Interviewer: One lysine stands out in this site, a positive charge in a patch that is otherwise mostly greasy or polar. The target is an exopolysaccharide biosynthesis protein from Bacteroides fragilis, possibly just one domain of it. The binder is a nanobody. Both are numbered straight along the chains shown, not by an antibody scheme.
Target sequence: MILVIVGTQTMSFLRLLNEIQRLVDNGSILTDVIVQAGFTKFRSSNIQVFDFLTLSELRKLQAQADIIITHGGVGSILEGLNMGKTIIAIPRLKEFGEHINNHQLEIVANFRSLGYILSVDNINELASTINEGFSFVPNKFISNRLRFVAYIKSVIDEF
Starting binder sequence: QVQLVESGGGLVQAGGSLRLSCAASGYTFNGYVMGWYRQAPGKERELVAGINWNELETYYADSVKGRFTISRDNAKNTVYLQMNSLKPEDTAVYYCAAIDEELGTILYWGQGTQVTVSS

Predicted structure:
Amino acid sequence: MILVIVGTQTMSFLRLLNEIQRLVDNGSILTDVIVQAGFTKFRSSNIQVFDFLTLSELRKLQAQADIIITHGGVGSILEGLNMGKTIIAIPRLKEFGEHINNHQLEIVANFRSLGYILSVDNINELASTINEGFSFVPNKFISNRLRFVAYIKSVIDEF
Amino acid sequence: QVQLVESGGGLVQAGGSLRLSCAASGYTFNGYVMGWYRQAPGKERELVAGINWNELETYYADSVKGRFTISRDNAKNTVYLQMNSLKPEDTAVYYCAAIDEELGTILYWGQGTQVTVSS
């Protein structure tokens, strides 16, 4: 099962969700897909969609997931990594009206550079990145907790 | 122990207005996204409005956009839903929810307030 998480931003992330729908429809994704769409208006006849879930409900789906596809939020990425899950991150971008800034680009780049996650900048790469995700072996996460805590504090302090 | 308490529900004629309030006790709203859900008899609970902690980013379901306005007063730990031009289809129990900004998870639900719109 693939779990997709778009975050709590009120700005739409249809760039991700429309591509997920296209890949399910054309048979590039053959596994079940579940989406936490948040405030993104998205409906599907063949994808299960929730707005928001309780922590217990989300953790059950994360535990069942083979791959977690997520926006570039630190909390969503860390939760999946702490569960030992394969993470594919797609940063929300200001140019597409998905976020007020491009801070998710830096977040995703840092996690990728440390070998913890896969990432997608160009949405056309999503299908190939999903295929790579089934064989991806992430680096062990716990080796840099102090750096991640310092980074999280710096991101929170900007807001 | 966090509690969300909704108020302001009631019976109103179609075309009328109501203002719902959701007051929090036991914590501050800082760092939380707040949402209003509704559940009509025999239907699933649906998200109708949301507001970010910064008060500038809002969401409305298509069925209520232009008629409902969400707002928040962080000093009072209160979120509001102004409902104008009410329709019989708006009849439901209305719930507020506190959503963790970082995880996107519902942390707390209110107990609900009934809104009934007569034709």
């Amino acid at each position: 099962m693939i779990l997709v998480i778009v975050g709590t931003q009120t700005m739409s992330f249809l760039r991700l969700l429309n591509e997920i729908q296209r890949l399910v429809d054309n048979g590039s994704i053959l596994t079940d897909v579940i989406v936490q769409a948040g405030f993104t208006k998205f409906r599907s006849s063949n994808i299960q969609v929730f707005d928001f879930l309780t922590l217990s409900e989300l953790r059950k789906l994360q535990a069942q997931a083979d791959i977690i596809i997520t926006h570039g939020g630190v909390g969503s990425i860390l939760e999946g990594l702490n569960m030992g899950k394969t993470i594919i991150a797609i940063p929300r971008l200001k140019e597409f009206g998905e976020h007020i800034n491009n801070h998710q680009l830096e977040i995703v780049a840092n996690f990728r550079s440390l070998g913890y996650i896969l990432s997608v900048d160009n949405i056309n790469e999503l299908a190939s990145t999903i295929n790579e995700g089934f064989s991806f072996v992430p680096n062990k996460f716990i080796s840099n907790r102090l750096r991640f805590v310092a980074y999280i504090k710096s991101v929170i302090d900007e807001f | 122990q966090v509690q969300l308490v909704e108020s302001g529900g009631g019976l109103v004629q179609a075309g009328g207005s109501l203002r719902l309030s959701c007051a929090a006790s036991g914590y501050t709203f800082n760092g939380y996204v707040m949402g209003w859900y509704r559940q009509a008899p025999g239907k699933e609970r649906e998200l109708v409005a949301g507001i970010n902690w910064n008060e500038l980013e809002t969401y409305y379901a298509d069925s209520v956009k232009g008629r409902f306005t969400i707002s928040r007063d962080n000093a009072k730990n209160t979120v509001y839903l102004q409902m104008n031009s009410l329709k019989p289809e708006d009849t439901a129990v209305y719930y507020c929810a506190a959503i963790d900004e970082e995880l996107g998870t519902i942390l707390y639900w209110g107990q609900g307030t009934q809104v009934t719109v007569s034709s």
How does the starting design meet that lysine?

Designer: Through Asp62 in the binder's framework, which forms a salt bridge with target Lys41. Binder Lys65 sits close by with the same charge as Lys41, which is less welcome. Elsewhere, binder Val33 and Leu47 pack on target Phe39, Tyr37 hydrogen-bonds to target Asp51, and Ile106 in CDR3 pairs backbone to backbone with target Leu53. All of this is computed: a prediction model supplied the structures and the binding outcomes alike, and nothing was measured.

Interviewer: Take Tyr59→Thr first. Tyr59, in CDR2, packs on target Phe39 and Lys41. Is this candidate a gain or a loss for binding?

Designer: Seemingly a loss, by the prediction, so the starting design remains the baseline. Thr59 still reaches Phe39 and now touches Thr10, but its contact with Lys41 is gone. The likely reason is size: threonine is smaller and has no aromatic ring to spread over both residues.

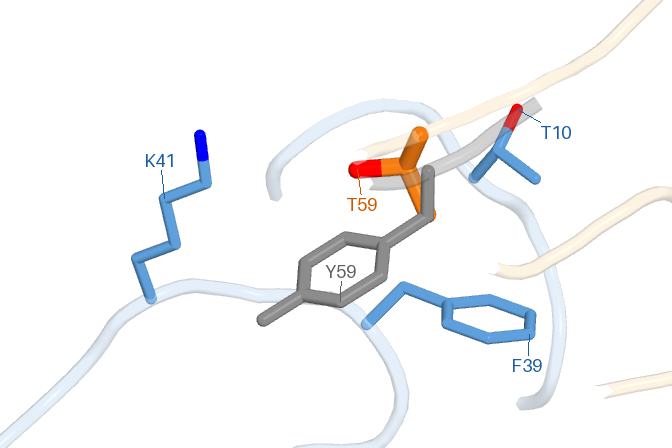
Close-up of Tyr59→Thr, with the old side chain in gray, the new one in orange, and target Thr10, Phe39 and Lys41 in blue. Throughout, dashed lines are the polar contacts of just the one model drawn; some don't hold up in repeat predictions, and the text doesn't count them.

Interviewer: Next, Asn52→Gln/Gly104→Ser. Asn52, in CDR2, has no steady contact with the target. Gly104, in CDR3, gives a backbone hydrogen bond to target Gln36. Should this candidate bind worse than the baseline?

Designer: No, it is predicted to bind better, and it becomes the new baseline. Gln52 hydrogen-bonds to the backbone of target Thr8 and packs on Thr10. Ser104 packs on Gly7, while the bond to Gln36 disappears, as does one from the backbone of binder Glu101 to Thr8. Glutamine's longer polar side chain plausibly helps, but the two replacements came together, so neither can claim the credit.

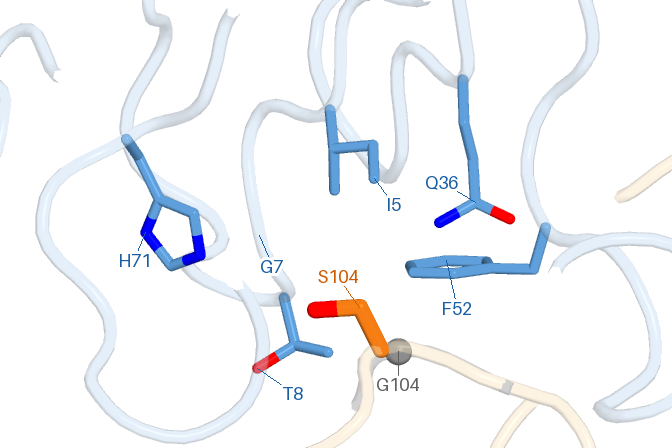
Close-up of Gly104→Ser in CDR3, with target Gly7, Thr8, Gln36 and Phe52 among the residues drawn.

Interviewer: Now Asp100→Ile/Leu103→Trp, both in CDR3. Asp100 only grazes target Thr8, and in the current baseline Leu103 packs on Glu79. Does this improve or worsen binding?

Designer: It worsens it, according to the prediction, and the baseline stands. Ile100 makes no more of Thr8 than Asp100 did, and Trp103 moves its packing from Glu79 to Leu55. The contacts don't settle which replacement is at fault.

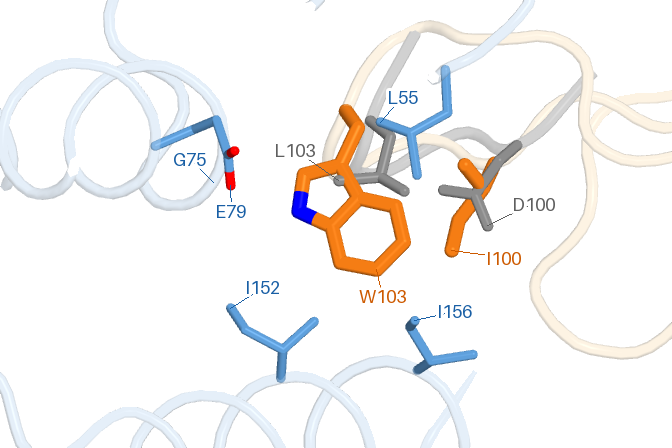
Close-up of Asp100→Ile/Leu103→Trp, with target Leu55, Gly75 and Glu79 among the residues drawn.

Interviewer: Then Leu103→Phe/Ile106→Ser. Leu103 packs on target Glu79. Ile106 packs on Phe52, Leu53 and Thr54, and pairs with Leu53 through the backbone. Gain or loss?

Designer: Seemingly a heavy loss, so the baseline is unchanged. The model doesn't settle on a reliable placement for this candidate, so its new contacts can't be read. Serine is small and polar where isoleucine was greasy, which may well hurt beside Phe52 and Leu53, though Phe103 could share the blame.

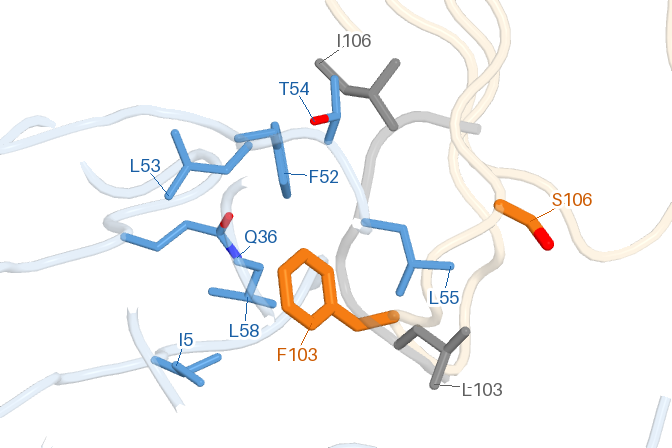
Leu103→Phe/Ile106→Ser laid onto the earlier design's pose, with target Phe52, Leu53, Thr54 and Leu55 among the residues drawn.

Interviewer: Tyr59→Leu/Glu102→Asp. Tyr59 packs on target Phe39 and Lys41, and the side chain of Glu102, in CDR3, hydrogen-bonds to the backbone of Gly75. Worse than the baseline?

Designer: Yes, much worse, the model expects, and the baseline is kept. Again there is no trustworthy pose to read contacts from. Losing the aromatic ring at 59 probably contributes, since threonine alone there was also predicted to be worse. The share due to Asp102, an acid one carbon shorter, remains unknown.

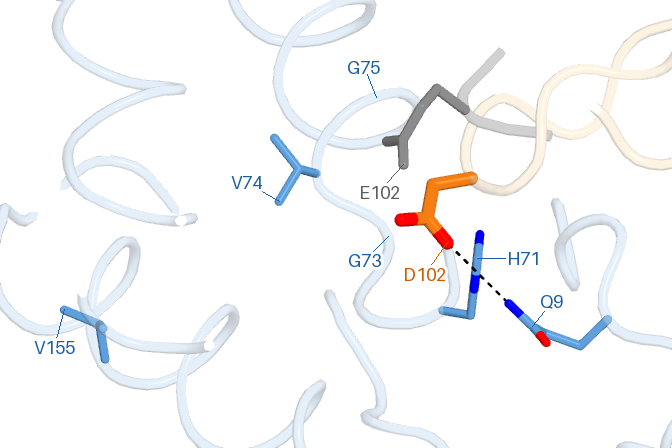
Close-up of Glu102→Asp, with target His71, Val74 and Gly75 among the residues drawn.

Interviewer: Thr105→Ala, in CDR3. Thr105 packs on target Thr54, Leu55 and Leu58. Does it improve or worsen binding?

Designer: It improves it, by the prediction, and this candidate becomes the baseline. Ala105 keeps Leu55 and Leu58 but drops Thr54. Around it, Leu103 and Leu107 now pack on Leu55, and Ile106 adds a backbone pairing with Leu55, while Ser104 leaves Gly7. A smaller, nonpolar residue probably lets its neighbors sit closer to Leu55.

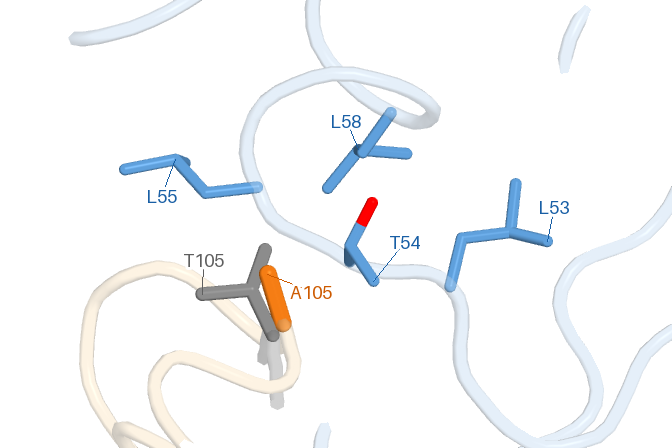
Close-up of Thr105→Ala, with target Leu53, Thr54, Leu55 and Leu58.

Interviewer: Gly50→Leu/Gln52→Arg, both in CDR2. Gly50 barely meets target Phe39. Gln52 hydrogen-bonds to the backbone of Thr8 and packs on Thr10. A gain or a loss?

Designer: Seemingly a large loss, so the baseline holds. That is despite new contacts: Leu50 packs on Phe39 and Phe52, and Arg52 keeps its hold on Thr8 and Thr10 while adding Phe39. But binder Leu47 loses both phenylalanines, and Tyr60 loses its backbone hydrogen bond to Lys41. Leucine's bulk in place of glycine may be crowding Leu47 out, though the pair was not separated.

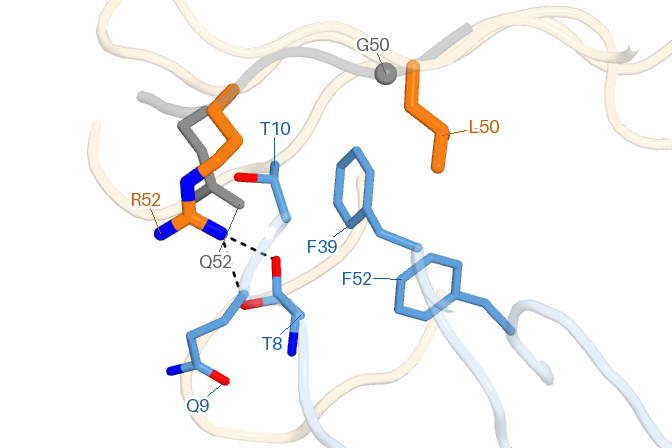
Close-up of Gly50→Leu/Gln52→Arg, with target Thr8, Thr10, Phe39 and Phe52 among the residues drawn.

Interviewer: Asn54→Asp/Glu101→Pro. Asn54, in CDR2, has no lasting contact, and Glu101, in CDR3, makes only slight contact with target Thr8. Should this bind worse than the baseline?

Designer: No, about the same, as modelled, and the baseline is retained. Asp54 still finds no partner and Pro101 still only skims Thr8, though binder Glu57 gains a hydrogen bond to Thr10. Side chains that do little at the interface probably have little to lose.

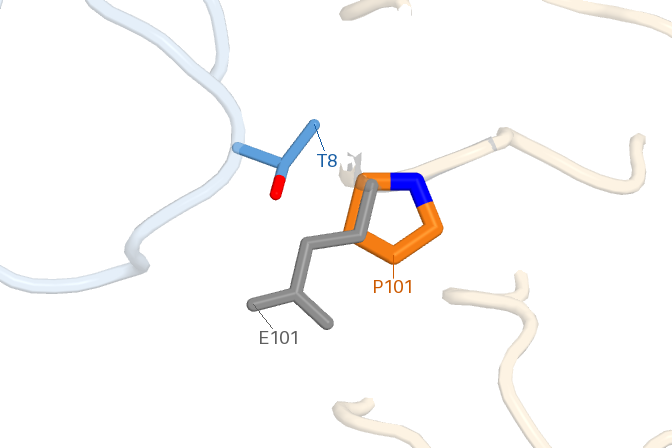
Close-up of Glu101→Pro beside target Thr8.

Interviewer: Glu57→Ser, in CDR2. Glu57 packs on target Thr10. Better or worse?

Designer: Neither; the prediction looks neutral, and the baseline stays. Ser57 still packs on Thr10, and Tyr59 joins it there. The Gln52 side chain swaps its hydrogen bond from the backbone of Thr8 to that of Thr10. Thr10 carries no charge, so the acid at 57 is probably not essential.

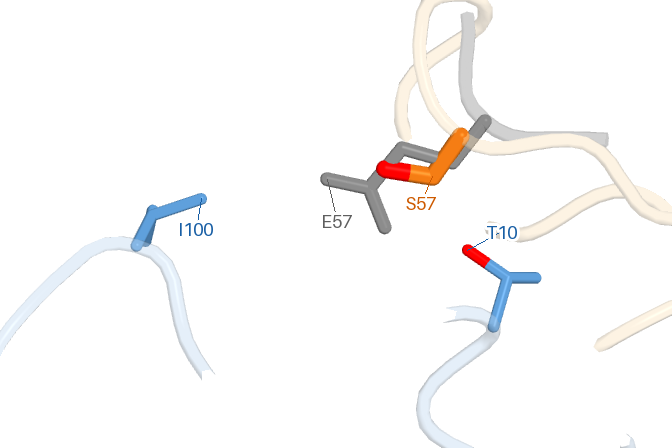
Close-up of Glu57→Ser, with target Thr10 and Ile100.

Interviewer: Glu57→Ser/Glu102→Tyr. Glu57 packs on target Thr10. Glu102 packs on Gly75, hydrogen-bonds to its backbone through the side chain, and pairs with Ser76 through the backbone. Gain or loss?

Designer: Seemingly neither, a predicted wash, with no change of baseline. Ser57 holds on to Thr10. Tyr102 gives up the hydrogen bonds and packs on Val74 and Gly75 instead, so packing by a larger aromatic side chain may offset what is lost.

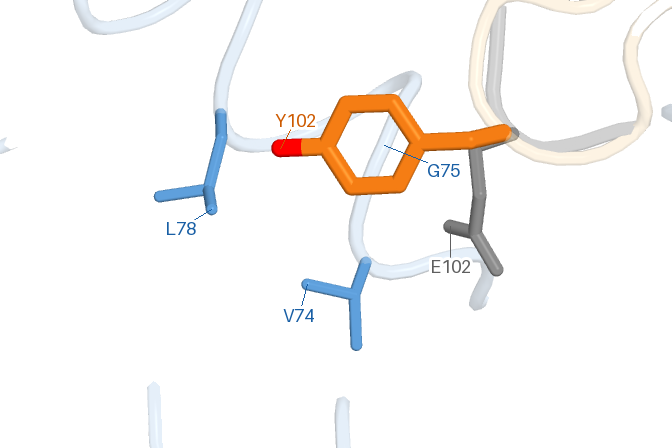
Close-up of Glu102→Tyr from the paired candidate, with target Val74, Gly75 and Leu78.

Interviewer: And Glu102→Tyr alone, with the same starting contacts at Gly75 and Ser76? Worse than the baseline?

Designer: No, it is expected to bind about equally well, and the baseline stays put. Tyr102 again trades its hydrogen bonds for packing on Val74 and Gly75. That supports the same reading, an exchange of polar contacts for greasy ones.

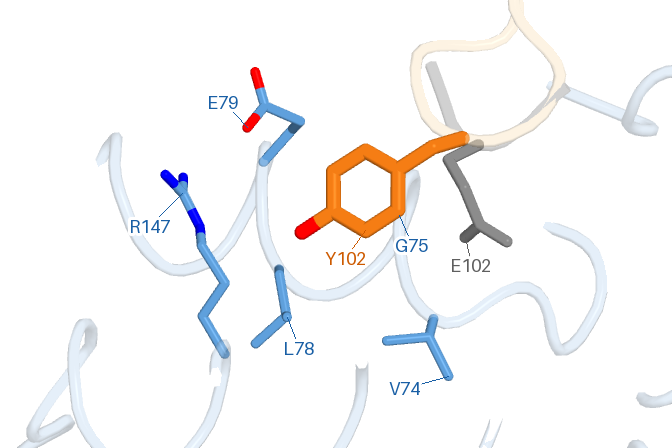
Close-up of Glu102→Tyr as a single replacement, with target Val74, Gly75 and Glu79 among the residues drawn.

Interviewer: Glu101→Pro alone, where Glu101 has that faint contact with target Thr8. Does it improve or worsen binding?

Designer: Neither, the model suggests, and the baseline is kept. Pro101 touches Thr8 just as lightly. Glu57 loses its packing on Thr10 and Asp62 its packing on Lys41, yet the predicted outcome doesn't move, and the contacts don't explain why.

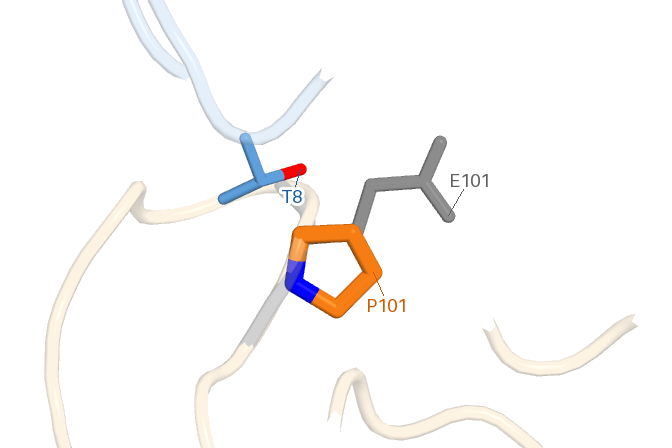
Close-up of Glu101→Pro as a single replacement, with target Thr8.

Interviewer: Glu101→Pro/Glu102→Tyr, then. Glu101 hardly meets target Thr8, while Glu102 has its hydrogen bonds and packing at Gly75 and Ser76. Gain or loss?

Designer: Seemingly neither, another predicted tie, and the baseline remains. Pro101 now packs properly on Thr8, and Tyr102 packs on Val74 and Gly75 without the hydrogen bonds. Each replacement looked neutral alone, and the pair fits that.

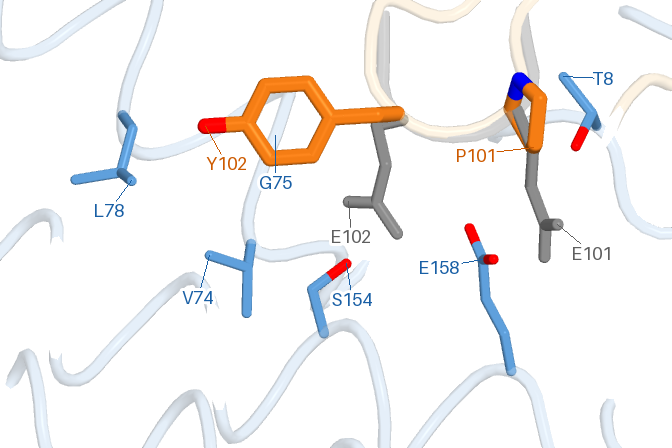
Close-up of Glu101→Pro/Glu102→Tyr, with target Thr8, Val74 and Gly75 among the residues drawn.

Interviewer: Thr58→Glu/Ile99→Tyr. Thr58, in CDR2, just brushes target Thr10, and Ile99, in CDR3, packs on Phe52. Worse than the baseline?

Designer: Yes, far worse in the prediction, so the baseline stands. Yet Tyr99 packs on both Phe39 and Phe52, and Glu58 meets Thr10 as lightly as before. Tyr59 picks up Thr10 as Glu57 lets it go. These contacts don't account for so large a drop, and the two replacements can't be told apart.

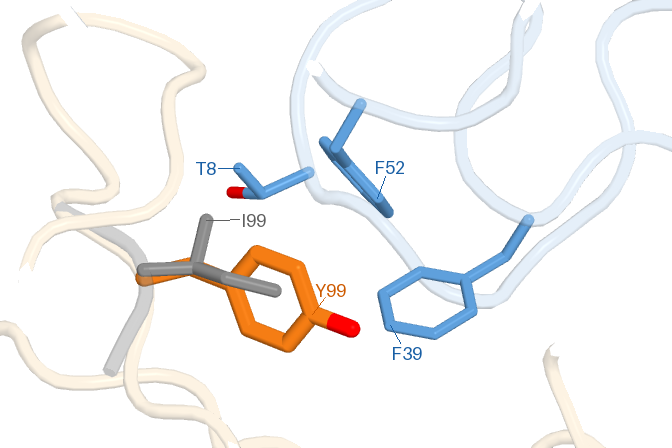
Close-up of Ile99→Tyr, with target Thr8, Phe39 and Phe52.

Interviewer: Ala105→Leu. Ala105 packs on target Leu55 and Leu58. Does it improve or worsen binding?

Designer: It worsens it, by the prediction, and the baseline is unchanged. Leu105 adds Leu53 to its contacts, but Leu103 and Leu107 come off Leu55, and Ile106 loses its backbone pairing there. The larger side chain probably pushes its neighbors away, which costs more than it brings.

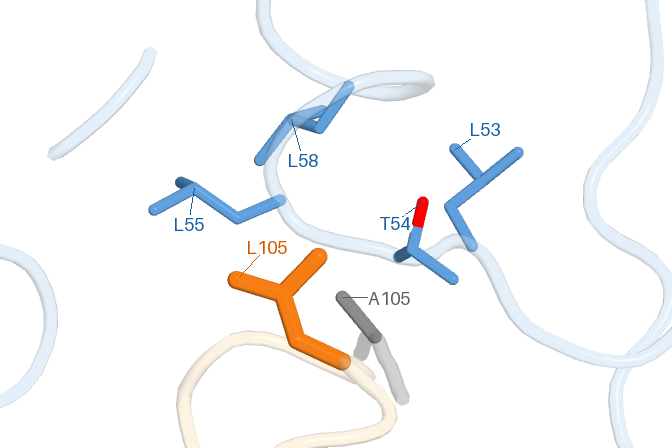
Close-up of Ala105→Leu, with target Leu53, Thr54, Leu55 and Leu58.

Interviewer: So which design stands at the end?

Designer: The one carrying Asn52→Gln, Gly104→Ser and Thr105→Ala. It is predicted to bind better than the starting design, with a confidently modelled interface, though whether it binds in reality is unknown.
Final binder sequence: QVQLVESGGGLVQAGGSLRLSCAASGYTFNGYVMGWYRQAPGKERELVAGIQWNELETYYADSVKGRFTISRDNAKNTVYLQMNSLKPEDTAVYYCAAIDEELSAILYWGQGTQVTVSS

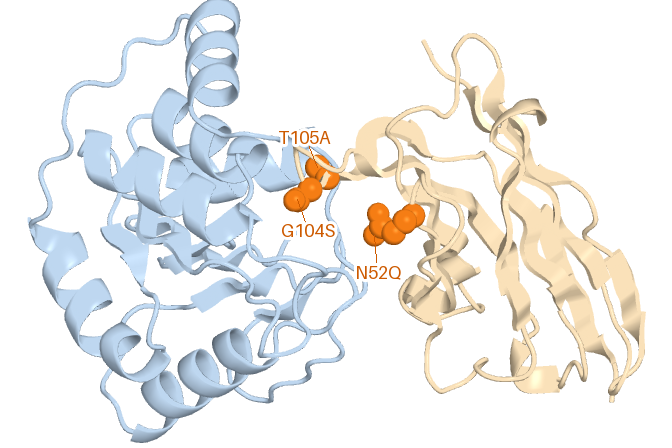
The whole final complex, with the target in pale blue, the binder in pale orange, and the side chains that differ from the start as orange spheres.

Interviewer: What does this target want from a binder?

Designer: The predictions favor a small, nonpolar residue at 105: alanine outranks both threonine and leucine, apparently because it leaves the neighboring residues free to reach target Leu55. They favor tyrosine at 59, aromatic and large enough to cover Phe39 and Lys41. Threonine alone is worse there, and leucine fails in a pair.

Other lessons are less certain. Gln52 offers polar contacts to Thr8 and Thr10, but it arrived with Ser104. Keeping Gly50, Ile99, Leu103 and Ile106 looks prudent, since every candidate that changed them fell behind, though always with a second replacement aboard. Asp62 suits Lys41 by charge, but no replacement tested it.

Positions 57, 101 and 102 look tolerant: serine, proline and tyrosine, respectively, are each predicted to be neutral. What to avoid is bulk at 105 and the loss of the ring at 59. It is also unwise to judge a replacement by its own new contacts alone, because several candidates gained some and still ranked lower.